Substitutions in a minibinder for a bacterial cold-shock domain

Target, a CSD domain-containing protein: METGKVKFYNREKRYGFITGDNGTDYFFHESMLVDGQQVRDEDKVEFNATDGDRGKQATDISRID

Starting binder, 86 residues: GKSLVELLKEALKEVLENLGEKFDITLYLGDDILIVFITSKRLKVYFELYLDSDKESIEAPEKYYEKIEKAMKKFYKKIKKILKKQ

The predicted pose of the binder on its target:
């Protein structure tokens, strides 16, 4: 379980990036947002990180207030 | 060896060096799309390349759009063979 901030989220294109607290950028599709949550740039989030051949991704993304 | 994402970032850094700024590069290579987000102190650039159609989308500040478009066309030229082999 990692924490970070939403770097960028485009609702029209349905994807974004999270910058983890470790400085790593993770791609996410909006389907990875828990319970259909909405996020905005700079929201603090908790997530699971995966590392694949095509890049790093965030899953199970929840906002942290 | 270097991952595909790392090779693409290096090619992009080469093209962006001619613009005279330091850029932070975020890149994701999906099945059908390459997504690039580039930032500096003055600008944010969103670039998408649809791999099956070779169509591209560029969102950049109007003042810098032509310079960014030229850089992205050079970038696409550099990576086209790499992406087609995959």

The site comprised a sheet bearing the target's aromatic F8, Y15, F17 and F27 among the polar K7, N10, D25 and Q57, together with loops carrying K13, D53 and R54. The binder met it mainly with its first three strands. All structures and binding outcomes here were computed, and none was measured by experiment.

Trial 1. T26Q, E48W and E59Y ranked worse than the starting design, which remained the running best. Binder T26 had hydrogen-bonded to target K7 and D25, and binder E48 had formed a salt bridge with target K13 and a hydrogen bond to Y15. The variant could not be placed reliably, but tryptophan cannot supply that salt bridge, and glutamine may have been too long.

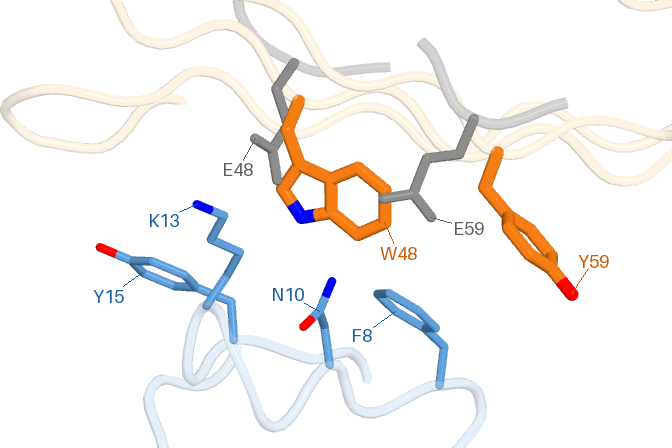
E48W and E59Y near target F8, N10, K13 and Y15, with old side chains gray, new ones orange and target residues blue. Throughout, dashed lines are the polar contacts of just the one model drawn; the text follows the consensus of the predictions, so the two can differ.

Trial 2. Y28H with E48A also ranked worse, leaving the binding mode uncertain. Binder Y28 had lain against target F17 and F27 and hydrogen-bonded to Q57. Histidine offers a smaller, more polar ring, while alanine removes the charge facing target K13. Either loss could have been responsible.

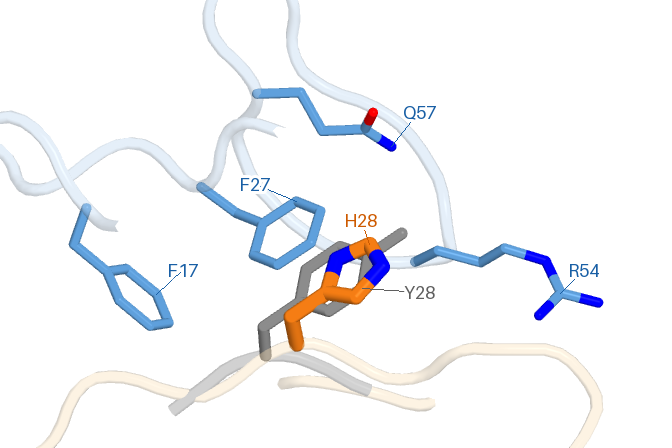
Y28H beside target F17, F27, R54 and Q57.

Trial 3. F37Y and E59T left the ranking essentially unchanged and were not kept. In the binder's second strand, tyrosine held the contact with target F8 but lost that with K7. Binder E59 had only grazed target K13, so threonine had little to forfeit.

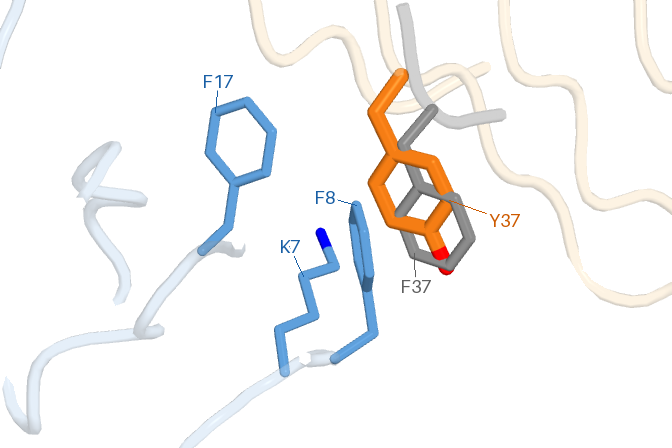
F37Y beside target K7, F8 and F17.

Trial 4. T26S with Y46N ranked far better and became the running best. Serine preserved the hydrogen bonds to target K7 and D25 with one methyl group fewer. In the third strand, binder Y46 had rested on target F8; asparagine also reached Y15 and hydrogen-bonded to N10 and Y15. Binder Y28 and L29 gained contact with target R54, and binder F37 with target F17. Smaller side chains may have let the sheets settle together, although neither substitution was tested alone.

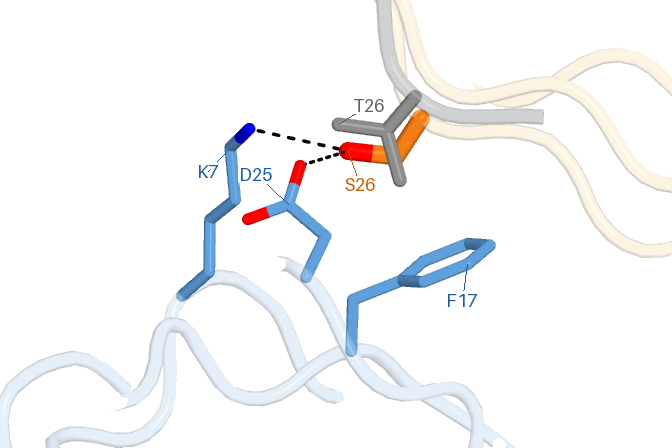
T26S beside target K7, F17 and D25.

Trial 5. The ranking was far worse for S26R with L27I, and no dependable complex emerged. Binder L27 had hardly met target F17, making S26R the likelier cause. Arginine would be crowded in serine's place and would bring a positive charge toward target K7.

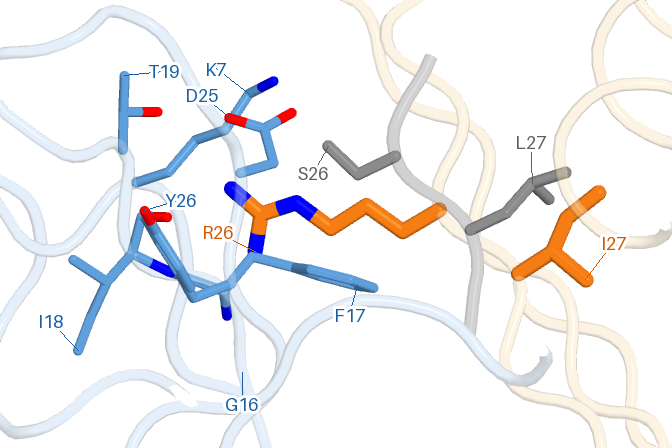
S26R and L27I, overlaid on the earlier pose, near target K7, F17 and D25.

Trial 6. S26W, D31Y and E59Y ranked far worse, again without a trustworthy placement. Tryptophan put bulk where serine had fitted against target F17 and D25, and D31Y removed the acid from a binder loop's salt bridge with target R54. Any relief of repulsion between binder E59 and target E12 did not compensate.

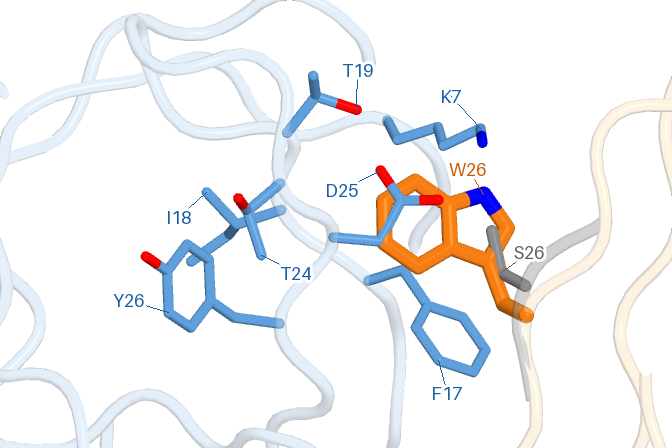
S26W, overlaid on the earlier pose, near target K7, F17 and D25.

Trial 7. F37Y with I58V ranked about level with the running best and was set aside. Tyrosine met target K7, F8 and F17 just as phenylalanine had, and binder position 58 stayed off the interface. A salt bridge from binder K44 to target D41 disappeared, as did the repulsion at binder E59. The added hydroxyl seemed merely tolerated.

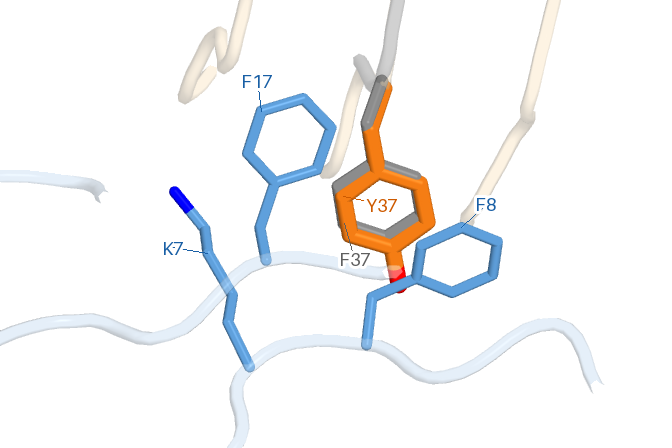
F37Y against target K7, F8 and F17.

Trial 8. Together, L27F and L29F ranked far worse. Binder L29 had leaned on target R54 and shared a main-chain hydrogen bond with it; phenylalanine only brushed that residue. The ring at binder position 27 found no lasting partner. Hydrogen bonds from binder Y28 to target Q57 and binder N46 to target N10 also vanished, suggesting that the added bulk shifted the sheet.

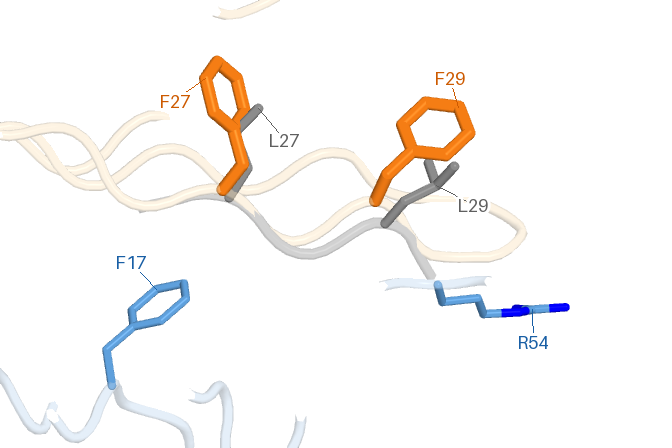
L29F and L27F near target F17 and R54.

Trial 9. N46H with E59M ranked far worse. Histidine retained asparagine's contacts with target F8 and Y15 but missed its hydrogen bond to N10, while methionine made no consistent contact. Farther away, binder L29 lost its main-chain bond to target R54. Since threonine had been tolerated at binder position 59, the ring at 46 was the stronger suspect.

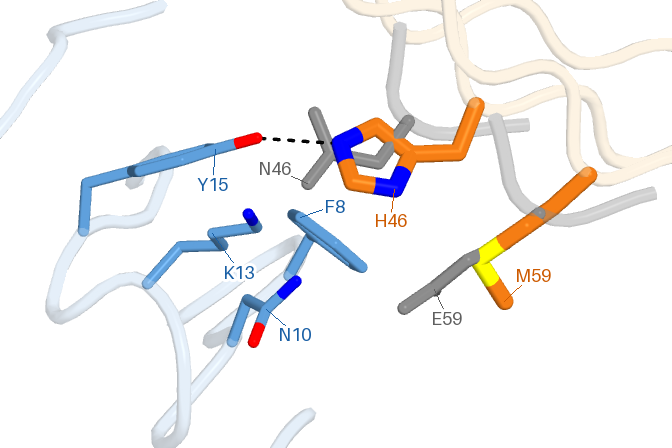
N46H and E59M near target F8, N10, K13 and Y15.

Trial 10. L4E and F37I gave a worse ranking. Glutamate in the binder's first helix gained a salt bridge with target R54, but isoleucine lost the ring's contact with target K7. Binder N46 also parted from target F8, and binder Y28 from target R54. The new charge pair apparently did not offset the poorer fit.

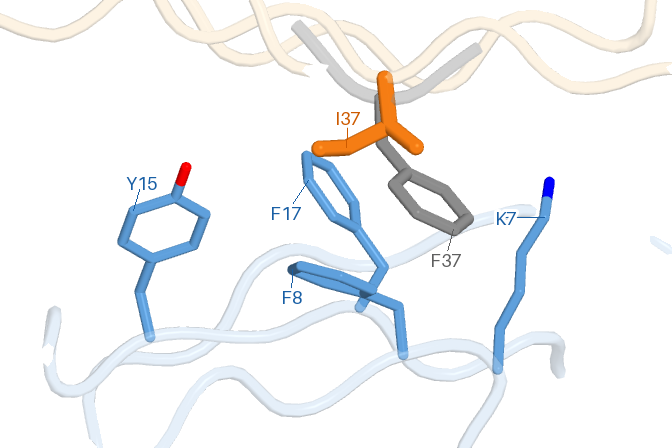
F37I near target K7, F8, Y15 and F17.

Trial 11. L27V with L29F ranked worse. Valine, like leucine, scarcely reached target F17. Phenylalanine again lost the main-chain bond to target R54, and binder V5 and Y28 drew away from that arginine, although binder E59 gained a salt bridge with target K13. The repeated pattern implicated L29F.

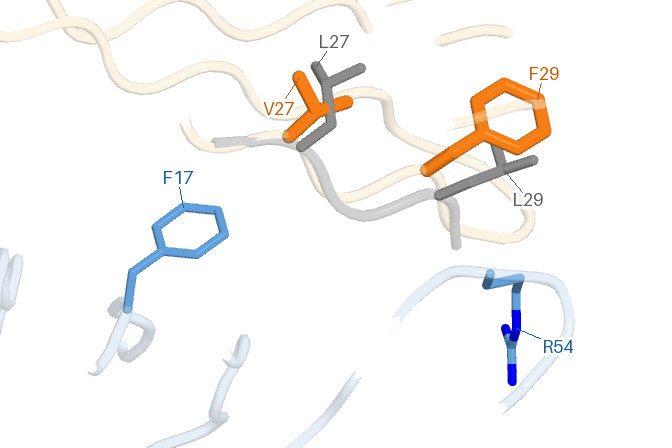
L29F and L27V near target F17 and R54.

Trial 12. Y28F, F37Y and Y76N ranked better, and all three entered the running best. Binder F28 gave up the hydrogen bond to target Q57, yet stayed against F17, F27, R54 and Q57 and added G55. Binder Y37 kept its predecessor's contacts, N76 lay away from the target, and E59 formed a salt bridge with target K13. Because F37Y had seemed neutral earlier, a closer fit of the ring at 28 was a plausible, unproven explanation.

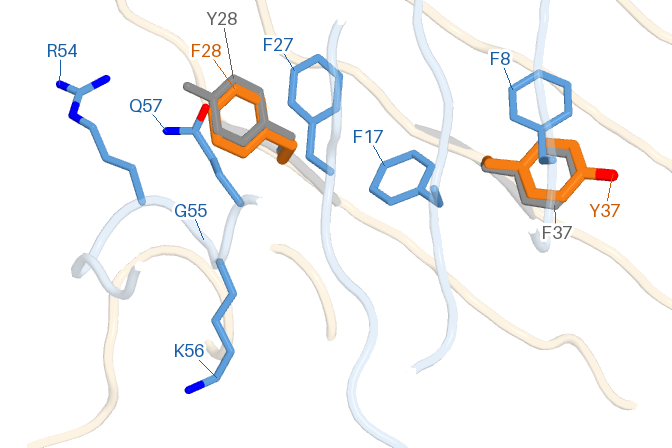
Y28F and F37Y among target F8, F17, F27, R54 and Q57.

Trial 13. A far worse ranking followed F28I with L29F, and the binder's position became unclear. Isoleucine lacks the flat face that binder F28 had presented to target F17 and F27. L29F had already accompanied loss of the bond to target R54, so the blame could not be divided.

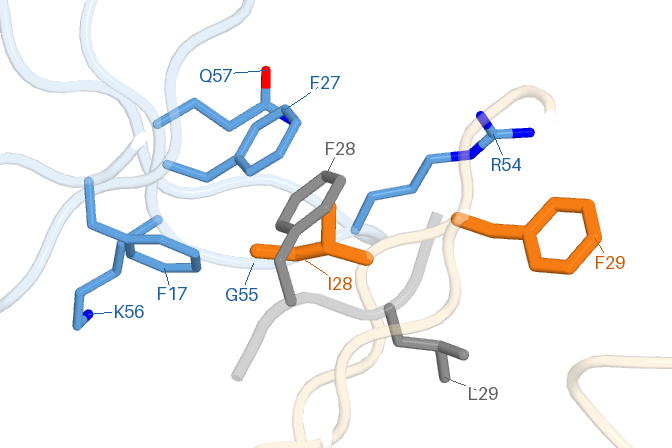
F28I and L29F near target F17, F27, R54 and Q57.

Trial 14. L29E with E48R ranked far worse and yielded no convincing complex. Glutamate replaced the leucine lying along target R54, while arginine turned the attraction to target K13 into a likely repulsion. Substitution of binder E48 had now accompanied a worse ranking each time, though always with other changes.

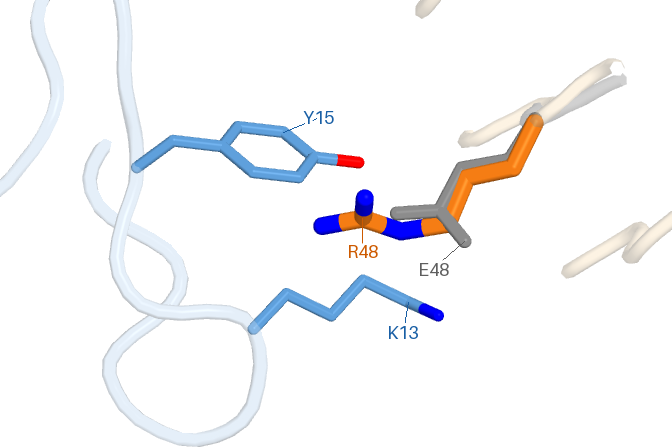
E48R, overlaid on the earlier pose, near target K13 and Y15.

Trial 15. G30E and T39E ranked better and were carried forward. Binder G30's main-chain hydrogen bond to target R54 gave way to one from binder D31. Meanwhile, binder V5 reached target G55, and binder F28 reached target K56. The glutamates themselves made only glancing contacts, E30 with target F27 and R54 and E39 with target K7, so the benefit may have come from loop adjustment or general attraction to nearby positive charges.

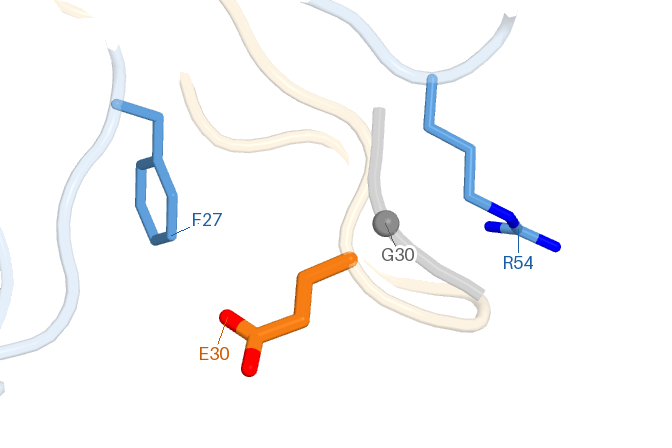
G30E near target F27 and R54.

Trial 16. The combination of F28W, E30M and D31H ranked worse. Tryptophan touched the same target residues as phenylalanine, gaining no partner for its size. Binder M30 and H31 both fell out of contact, and the main-chain bond from position 31 to target R54 was lost. Removing two acids near that arginine may have contributed.

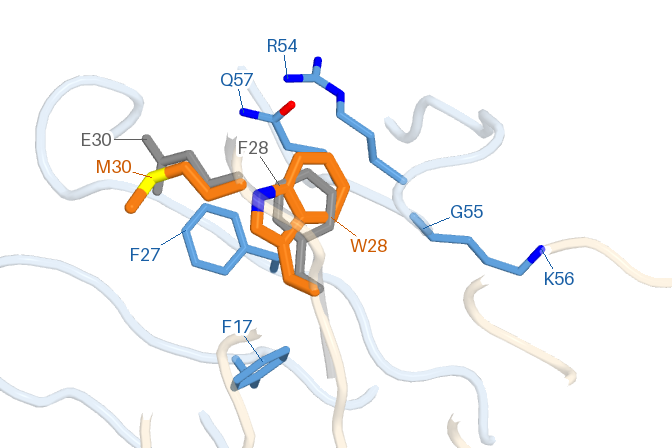
F28W and E30M near target F17, F27, R54 and Q57.

Trial 17. S3T with V5A ranked better, giving a new running best. At the start of the binder's first helix, threonine rested against target D53, which serine had only skimmed. Alanine lost valine's contact with target G55 but kept R54, and binder L4 and A5 both formed main-chain hydrogen bonds with target D53. The smaller side chain probably let the helix's free amide groups approach the loop, though the pair was not separated.

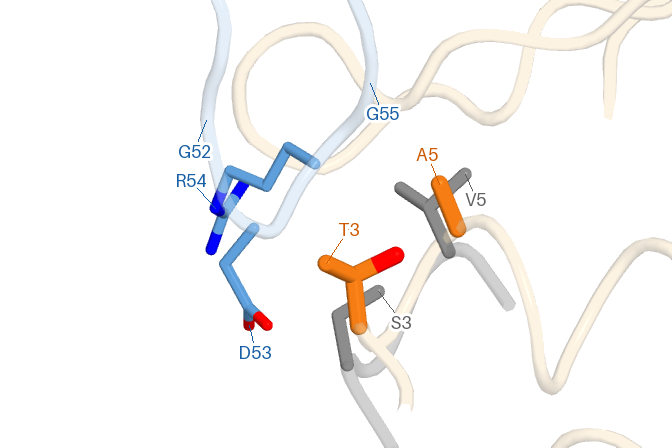
V5A and S3T beside target G52, D53, R54 and G55.

Trial 18. L4R with Y37F ranked worse. Arginine gained a salt bridge with target D53 but lost the bond joining their main chains, and binder D31 lost its bond to target R54. Phenylalanine kept tyrosine's contacts with target K7, F8 and F17. As these rings had seemed interchangeable, L4R was the likelier cause.

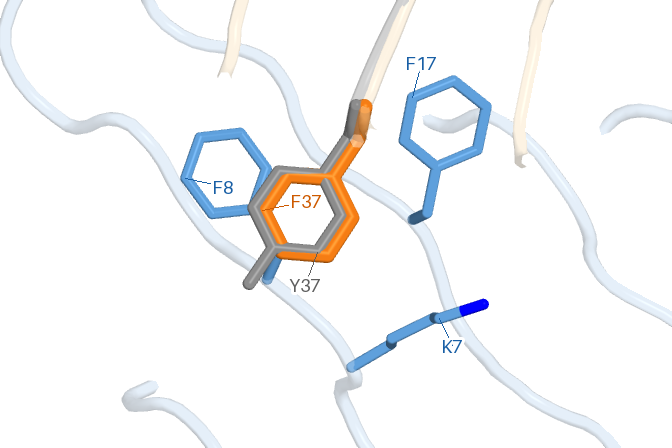
Y37F beside target K7, F8 and F17.

The design from trial 17 was the best overall, ranking far better than the start with a confidently predicted interface. It carried S3T, V5A, T26S, Y28F, G30E, F37Y, T39E, Y46N and Y76N.

Final binder: GKTLAELLKEALKEVLENLGEKFDISLFLEDDILIVYIESKRLKVNFELYLDSDKESIEAPEKYYEKIEKAMKKFNKKIKKILKKQ

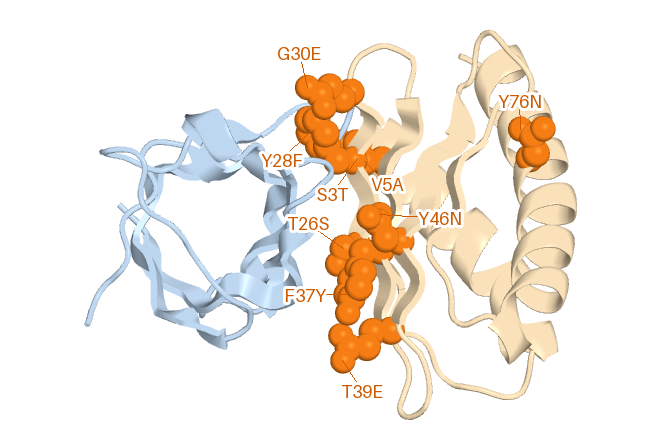
The final complex, with the target pale blue, the binder pale orange and side chains that differ from the start as orange spheres.

Against this target, the predictions favored a nonpolar center with compact polar neighbors. Binder F28 and I35 covered target F17 and F27, while phenylalanine or tyrosine at 37 covered target K7, F8 and F17. Serine suited binder position 26, facing target K7 and D25; asparagine suited 46, facing target N10 and Y15; and glutamate suited 48, facing target K13. The target's D53–R54 loop was best met by main-chain hydrogen bonds from binder L4, A5, L29 and D31, with threonine at 3 and acids at 30 and 31.

The predictions disfavored variants with long or bulky residues at binder position 26, histidine, isoleucine or tryptophan at 28, phenylalanine or glutamate at 29, a ring at 46, or no acid at 48. Charges at position 4 added salt bridges, yet those variants ranked worse. Since every trial combined substitutions, these preferences remained inferences about predicted binding.